Interviewer: The target is the protein HP1, or possibly one domain of it: MQIYYSDGFYIDDIHGEKIPAEAVAISQDKYIELLNGQAQGKQIISNKQGEPVLIELQPSPAHELNLDTLKWEISPEKQTVLLTEKRNRLIEQIDSHAATIYSTWTRFESEYRERQAAAEAYKSVNYEGDCSRYITDFAKRAGLNNKAATDLILVQAAGLEKLQVELANQRMRKYELKAHNLTLEQLQSIHDDIINKMDNLMEAYQNG

The starting binder is a nanobody: EVQLVESGGGLVQAGGSLRLSCVASGITGLSDAMAWYRQPPGNERDWVATIEGDETGYADSVKGRFTVSRDNAKNTLYLQMNSLEPEDTATYYCWDYKRDIWGQGTLVTVSS

Modelled complex:
């Protein structure tokens, strides 16, 4: 029983005249080796001599197979391009992520400022006398009296201010990606830390 | 043609202060985003602080001790460095984000 390879396996006892003329004869030991490697997640390709060999799967789209060594490689030129493209993309993603978080309050920023100003004014007169509709409407929706609503408005305003300051600093960390000699993994790690800290800041604000 | 020139570096004792300046020449103004980086002896260049519009940001190692500011009328970026530590010893570089240009650097040495 003779086994052949040409973009697949052929067996003379089964395939006969259907075996491609260019097919390469392989030993039974080689056939078993190839099948075992394929079952382990490797792929079969033809080498420069047309013979089937096992190689690892392509690690990323930037890798090219070196047919002399049967290893996946990234050229220095491609590595430089890949680093530049990843850096720019990650910087844009940091700015976009911050913008998404900022949108939570920027649509109504004037309303938040007027409510805070009203609460500060009412507190400054020891919660006495008439108070703004900014407070009374808030108090009605929250099920609070005007003093408690005023104090809650001020706590929420302080929390938002803290969030805004800390988010701005995390967004500015995008300039860490311009440090020299960073690897692709280091770029990604810095980006992920920034995003995680932004999300943690937003989560703490929402829960407080 | 467009150049950034840092100045104000020198030798200072731990706990001391310095003010660095970065003057832009050959341009009509500073970019909206300007930054300071530093390169400690034998190490890589690290981010220190950025001013972008009205917002500022600082590396954790300098937050609370350093202040970045700008004077657009003088085309000058500043770094006020207070409570200096030996770890702050480095060559400090000014960077213009839009133009992607660097100054030549100014050396800061903090003695213990």
């Amino acid at each position: 029983m003779q086994i052949y390879y040409s973009d697949g396996f052929y067996i003379d006892d089964i395939h006969g005249e259907k075996i491609p003329a260019e097919a390469v004869a392989i030993s039974q030991d080689k056939y078993i080796e190839l099948l075992n490697g394929q079952a382990q997640g490797k792929q079969i390709i033809s080498n420069k001599q047309g013979e089937p060999v096992l190689i690892e799967l392509q690690p990323s789209p930037a890798h090219e197979l070196n047919l002399d060594t049967l290893k996946w490689e990234i050229s220095p030129e491609k590595q430089t391009v890949l680093l530049t493209e990843k850096r720019n993309r990650l910087i844009e993603q940091i700015d976009s992520h911050a913008a998404t978080i900022y949108s939570t309050w920027t649509r109504f920023e004037s309303e938040y400022r007027e409510r805070q100003a009203a609460a500060e004014a009412y507190k400054s007169v020891n919660y006495e006398g008439d108070c703004s509709r900014y407070i009374t409407d808030f108090a009605k929706r929250a099920g609070l009296n005007n003093k408690a609503a005023t104090d809650l408005i001020l706590v929420q305003a302080a929390g938002l201010e803290k969030l805004q300051v800390e988010l701005a600093n995390q967004r500015m960390r995008k300039y860490e990606l311009k440090a020299h000699n960073l690897t692709l993994e280091q770029l990604q790690s810095i980006h992920d830390d920034i995003i995680n800290k932004m999300d943690n800041l937003m989560e703490a604000y929402q829960n407080g | 043609e467009v150049q950034l020139v840092e100045s104000g570096g020198g030798l200072v004792q731990a706990g001391g202060s310095l003010r660095l300046s970065c003057v832009a020449s050959g341009i009509t103004g500073l970019s909206d985003a300007m930054a300071w980086y530093r390169q400690p002896p034998g190490n890589e260049r690290d981010w220190v602080a950025t001013i972008e519009g009205d917002e500022t940001g600082y590396a954790d190692s300098v937050k609370g001790r350093f202040t970045v500011s700008r004077d657009n009328a003088k085309n000058t970026l500043y770094l006020q460095m207070n409570s200096l530590e030996p770890e702050d010893t480095a060559t400090y570089y000014c960077w213009d984000y839009k133009r992607d240009i660097w100054g030549q650097g100014t050396l800061v040495t903090v003695s213990s």

Where does it sit?

Designer: On a mostly helical stretch of the target, from around N169 to N181. Nanobody W47, T50, W95 and Y97 surround target Y175, while E52 and E55 form salt bridges with target R171. Numbering is sequential rather than an antibody scheme, and every residue we discuss above 100 is the target's. All structures, and all gains or losses in binding, are computed rather than measured.

Interviewer: The starting design is our baseline. What is the expected effect of G57->Y with Y97->F?

Designer: Binding is expected to fall sharply. G57 in CDR2 grazes target N169 and M172, and Y97 in CDR3 rests on Y175. The variant has no reliable pose, so neither replacement can be singled out.

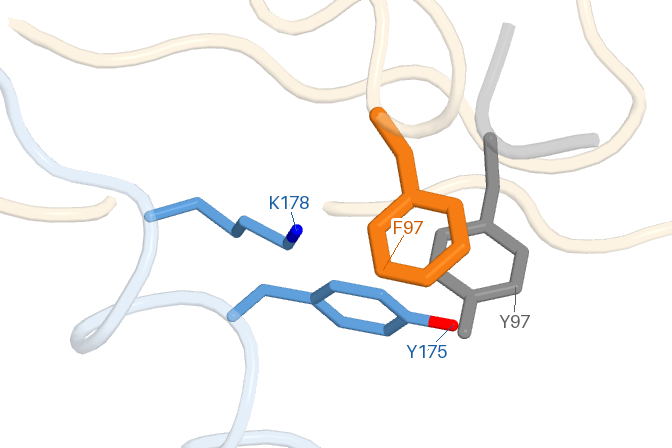
Y97->F beside target Y175 and K178, with the old side chain gray, the new one orange and target residues blue. In every panel, a dashed line is a polar contact in that particular model; only those that persist from model to model count as bonds in the text.

Interviewer: Would T50->I with Y97->W be preferred over the baseline?

Designer: No, the baseline is predicted to bind far better. T50 in CDR2 lies against target M172 and Y175. Both replacements add bulk beside Y175, so crowding is plausible, but no dependable pose emerges to show it.

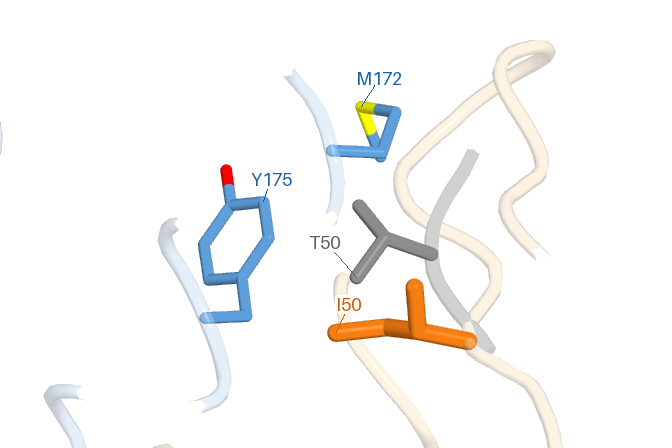
T50->I beside target M172 and Y175.

Interviewer: Does binding get worse or better with T56->V?

Designer: Most likely neither, by the predictions. Threonine and valine are similar in shape, and both only brush target N169 and M172, so this CDR2 hydroxyl seems dispensable. The baseline stays.

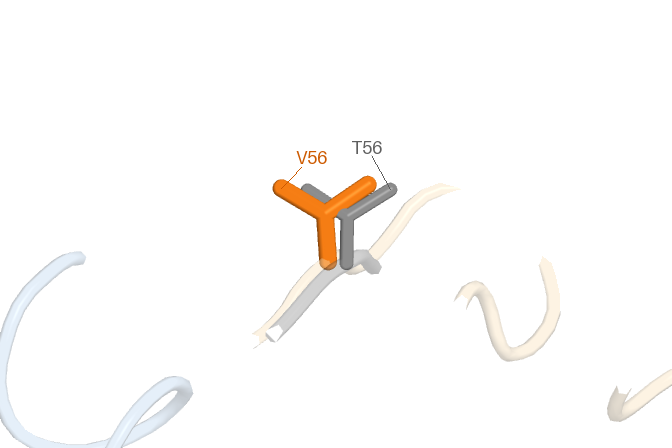
T56->V, with no target residue close enough to be drawn.

Interviewer: Do G57->N and Y58->F together hurt binding?

Designer: Yes, badly, in the model. Y58 hydrogen-bonds to target N169 through its backbone, which phenylalanine could also do, while asparagine adds a side chain where glycine has none. Without a trustworthy pose, the cause stays open.

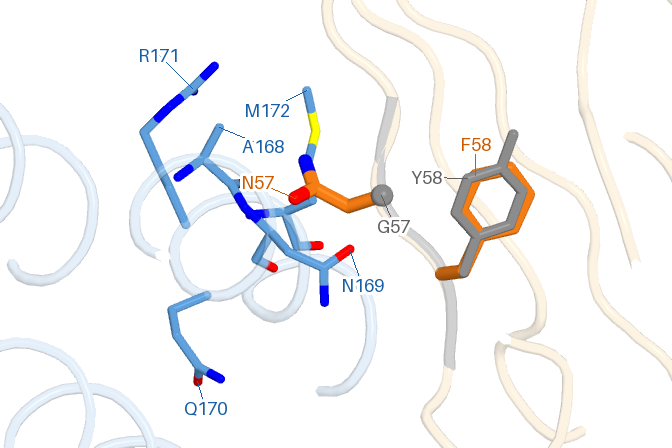
G57->N and Y58->F laid onto the baseline pose, near target N169 and M172.

Interviewer: Would ordering A33->P, T56->V and Y97->D give me a better binder?

Designer: Yes, a better one is predicted, and it becomes the baseline. In CDR1, P33 presses on target Y175, which alanine hardly reached. V56 remains peripheral. D97 trades ring packing on Y175 for a salt bridge with K178. That charge pairing is an attractive explanation, though this step cannot divide the credit.

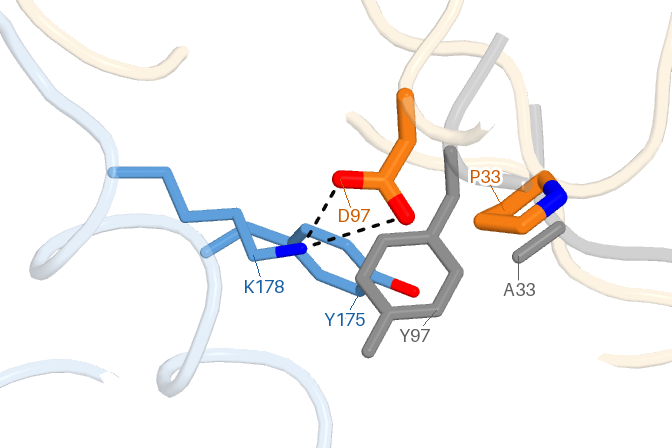
Y97->D and A33->P beside target Y175 and K178.

Interviewer: What should I expect from Y58->F with W95->Y?

Designer: Binding is expected to improve, so both carry forward. F58 keeps the backbone bond to target N169. In CDR3, W95 lay against Y175 and K178, whereas Y95 only skims K178. Meanwhile, framework Y37 now packs against K178 and D97 against Y175, so the smaller ring may let its neighbors settle closer.

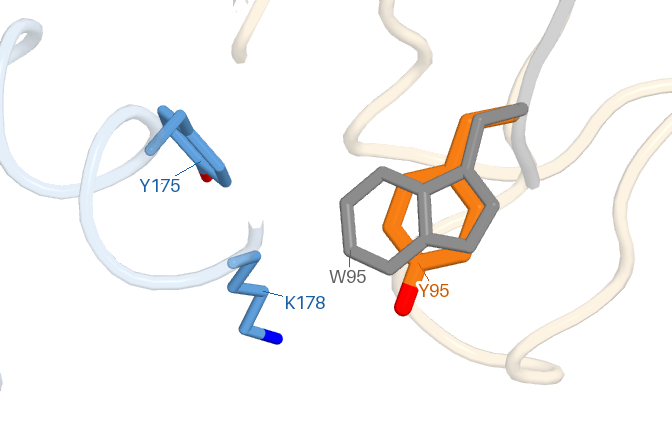
W95->Y beside target Y175 and K178.

Interviewer: Would Y95->W with D97->Y beat this baseline?

Designer: No, the baseline is strongly favored in the prediction. Both restored rings lie against target Y175 and K178, but the salt bridge from D97 is gone. Extra aromatic contact apparently does not make up for it.

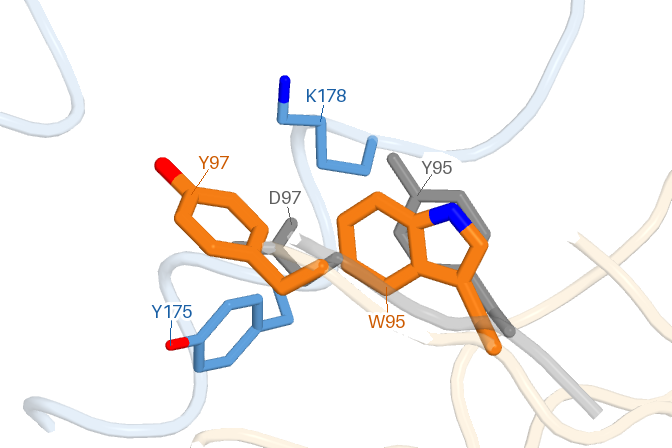
D97->Y and Y95->W beside target Y175 and K178.

Interviewer: Is binding worse or better with T50->L, E55->L and D97->E?

Designer: Much worse, the model suggests. Leucine adds bulk at 50, beside target M172 and Y175, and at 55 removes the charge that pairs with R171. Glutamate keeps the charge at 97 but is longer. No credible pose remains to separate these effects.

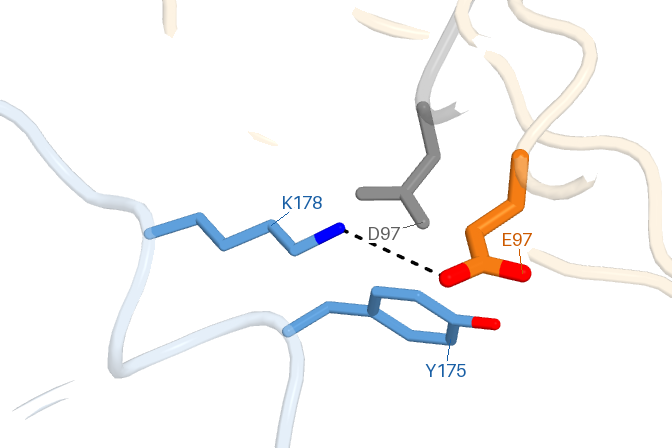
D97->E beside target Y175 and K178.

Interviewer: Does T50->A hurt binding?

Designer: No, it is predicted to help, and this becomes the baseline. Alanine still touches target M172 and Y175. Nanobody Y37 gains packing on Y175, and E55 now lies against target Y102 and hydrogen-bonds to it. I infer that a smaller side chain at 50 lets the surfaces fit more closely.

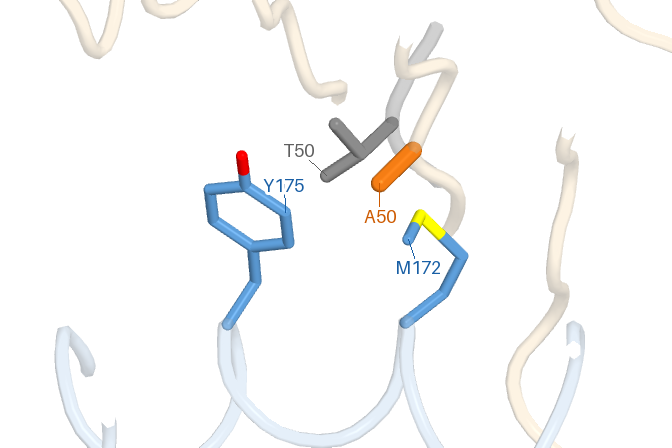
T50->A beside target M172 and Y175.

Interviewer: Would ordering P33->M get me a better binder?

Designer: No, an equivalent one by prediction, so P33 stays. In this baseline proline only grazes target Y175, and methionine does likewise. Nanobody E52 picks up packing on Y175, to no evident benefit.

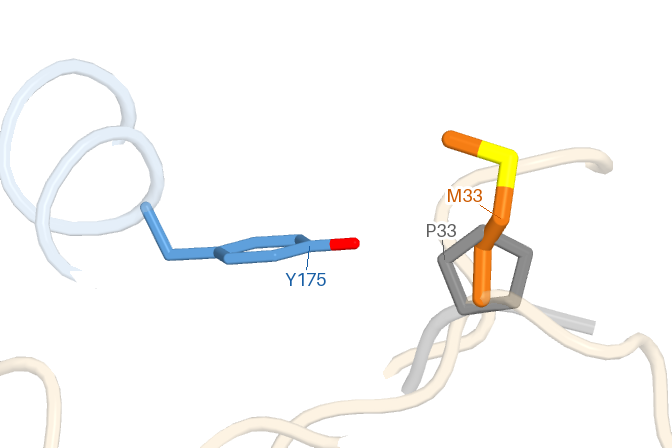
P33->M beside target Y175.

Interviewer: What is G57->L expected to do?

Designer: It is expected to weaken binding greatly. Glycine sits just off target N169 and M172, and with leucine there is no reliable pose. This lone replacement suggests that the position needs glycine's small size or its backbone freedom.

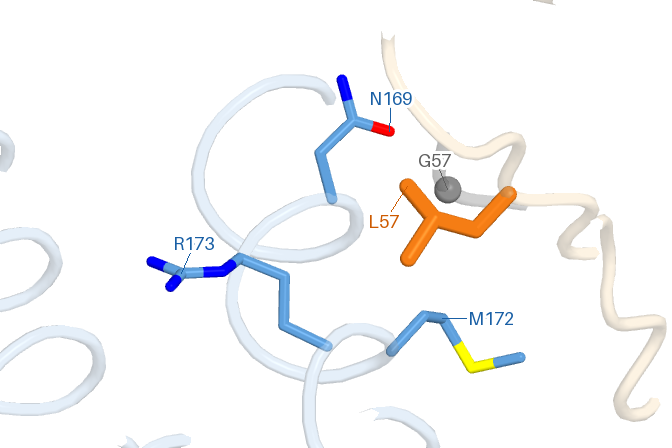
G57->L near target N169, M172 and R173.

Interviewer: Would I51->P, E55->Y and F58->I be preferred to the baseline?

Designer: No, the baseline is predicted to bind much better. Position 51 still just brushes target M172, and I58 keeps the backbone bond to N169. But Y55 retains only packing on A168, losing glutamate's links to R171 and Y102. Nanobody A50 also loses packing on M172, and Y95 on K178. The missing charge may matter, and proline could distort CDR2.

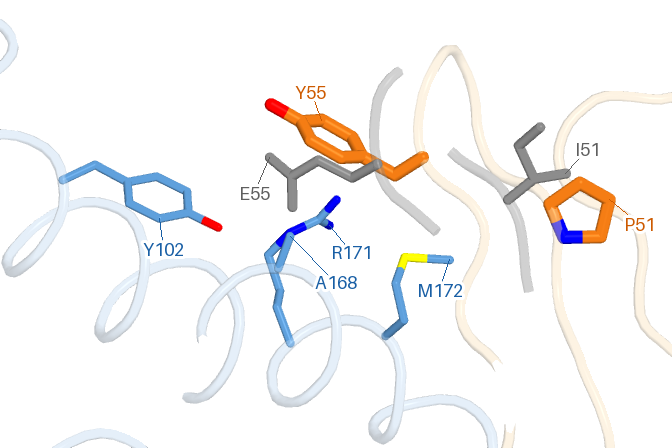
E55->Y and I51->P near target Y102, A168, R171 and M172.

Interviewer: Do I51->F and Y95->K make binding worse or better?

Designer: Worse, according to the model. F51, like isoleucine, makes only glancing contact. In this baseline Y95 packs against target K178 and hydrogen-bonds to it, while K95 hardly reaches it and brings a like charge. Nanobody R45 gains a hydrogen bond to H180, but Y37 loses packing on Y175, and A50 on M172.

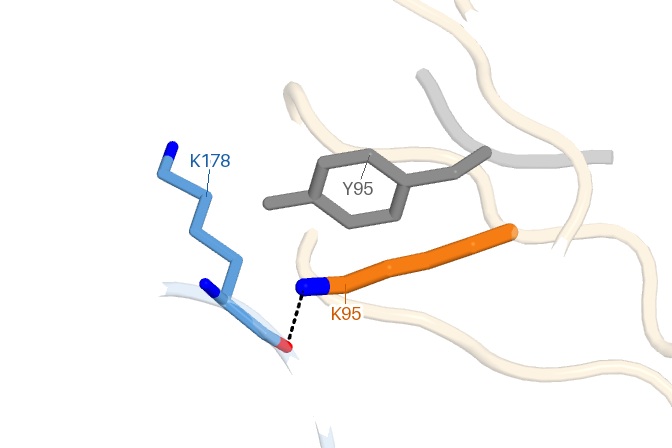
Y95->K beside target K178.

Interviewer: Do A50->V, Y95->R and D97->Y hurt?

Designer: Yes, binding is predicted to drop. V50 still touches target M172 and Y175, and R95 bonds to the backbone of K178, but Y97 replaces the salt bridge with packing. Nanobody Y37 loses its hold on Y175 and K178. A new salt bridge from nanobody D60 to R173 apparently cannot compensate.

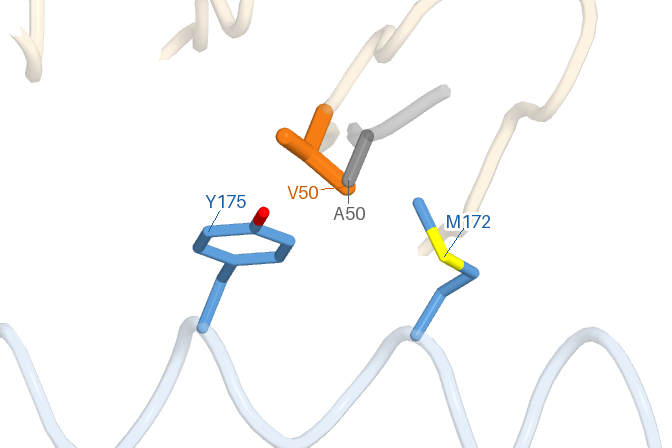
A50->V beside target M172 and Y175.

Interviewer: Would ordering A50->T, V56->T and D97->Y give me something better?

Designer: No, a far worse binder is predicted. T50 touches the same target residues as alanine, and T56 stays marginal. Y97 again gives up the K178 salt bridge, and nanobody Y37 loses packing on Y175 and K178. Earlier steps point to 50 and 97, since the swap at 56 alone was neutral.

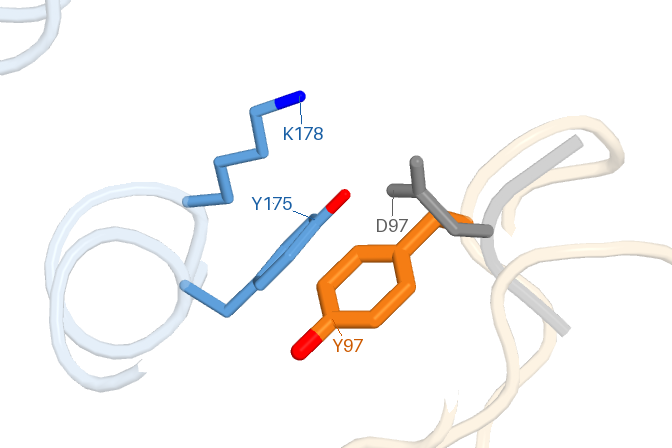
D97->Y beside target Y175 and K178, with the old binder laid onto the new pose.

Interviewer: What is the expected effect of A35->V, A50->R and G57->Y?

Designer: A large expected loss of binding. A35 in CDR1 and A50 both lie against target Y175, and G57 is near M172. All three grow, and arginine brings positive charge toward an already basic helix. Crowding or repulsion is plausible, but there is no dependable pose to inspect.

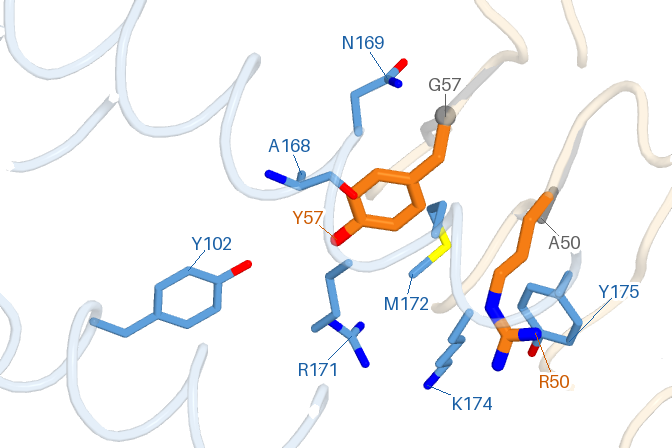
A50->R and G57->Y laid onto the baseline pose, near target R171, M172, K174 and Y175.

Interviewer: Would E55->A, G57->A and Y95->A be preferred over the baseline?

Designer: No, the baseline is predicted to be far stronger. The pose shifts, putting A55 against target M172 and A57 against Y175. The links from 55 to R171 and Y102 vanish, A95 has no lasting contact, and nanobody Y37 loses its bond to the Y175 backbone. Removing polar anchors may be what lets the binder slide.

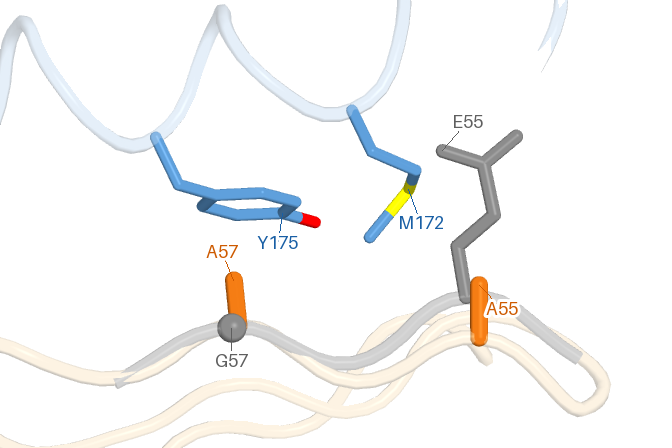
E55->A and G57->A near target M172 and Y175, with the old binder laid onto the new pose.

Interviewer: Is binding worse or better with A35->L and G57->Y?

Designer: Far worse, in the prediction. L35 still meets target Y175, and Y57 does fit against A168, N169 and M172, much more closely than glycine. Yet nanobody A50 loses packing on M172, E44 loses packing on N181, and E55 loses its hydrogen bond to Y102. The added bulk seems to disturb contacts elsewhere.

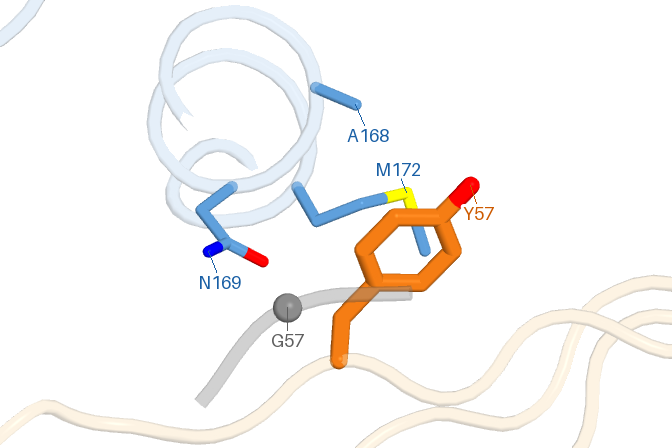
G57->Y beside target A168, N169 and M172.

Interviewer: Which design comes out best overall?

Designer: The one carrying A33->P, T50->A, T56->V, Y58->F, W95->Y and Y97->D. It has a confidently modelled interface and is predicted to bind far better than the starting design.

Its sequence is: EVQLVESGGGLVQAGGSLRLSCVASGITGLSDPMAWYRQPPGNERDWVAAIEGDEVGFADSVKGRFTVSRDNAKNTLYLQMNSLEPEDTATYYCYDDKRDIWGQGTLVTVSS

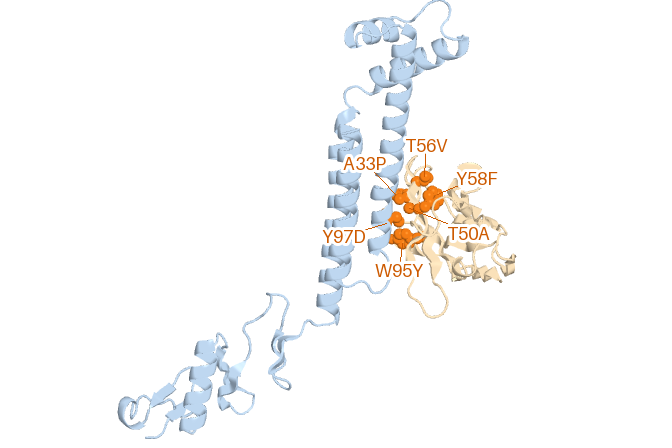
The whole final complex, with the target pale blue, the binder pale orange and side chains that differ from the start as orange spheres.

Interviewer: So what does this target want from a binder?

Designer: The predictions favor a close fit around target M172 and Y175, bordered by acidic side chains that meet the helix's positive charges. On the nanobody, framework Y37 and W47 supply aromatic packing, and E44 and R45 meet the target loop at N181 and H180. These were never replaced, so their importance is inferred from contacts.

For charge, the predictions favor E52 facing R171 and K174, E55 facing R171 and Y102, and D97 facing K178, with tyrosine at 95 beside it. For fit, they favor alanine at 50 and glycine at 57, both supported by single replacements, and probably alanine at 35. Position 58 bonds through its backbone and accommodates phenylalanine, while 33 and 56 tolerate the swaps tried singly.

They disfavor extra bulk at 50 or 57. On evidence from combined replacements, they also disfavor losing the acids at 55 and 97, or placing a positive charge at 95 next to target K178.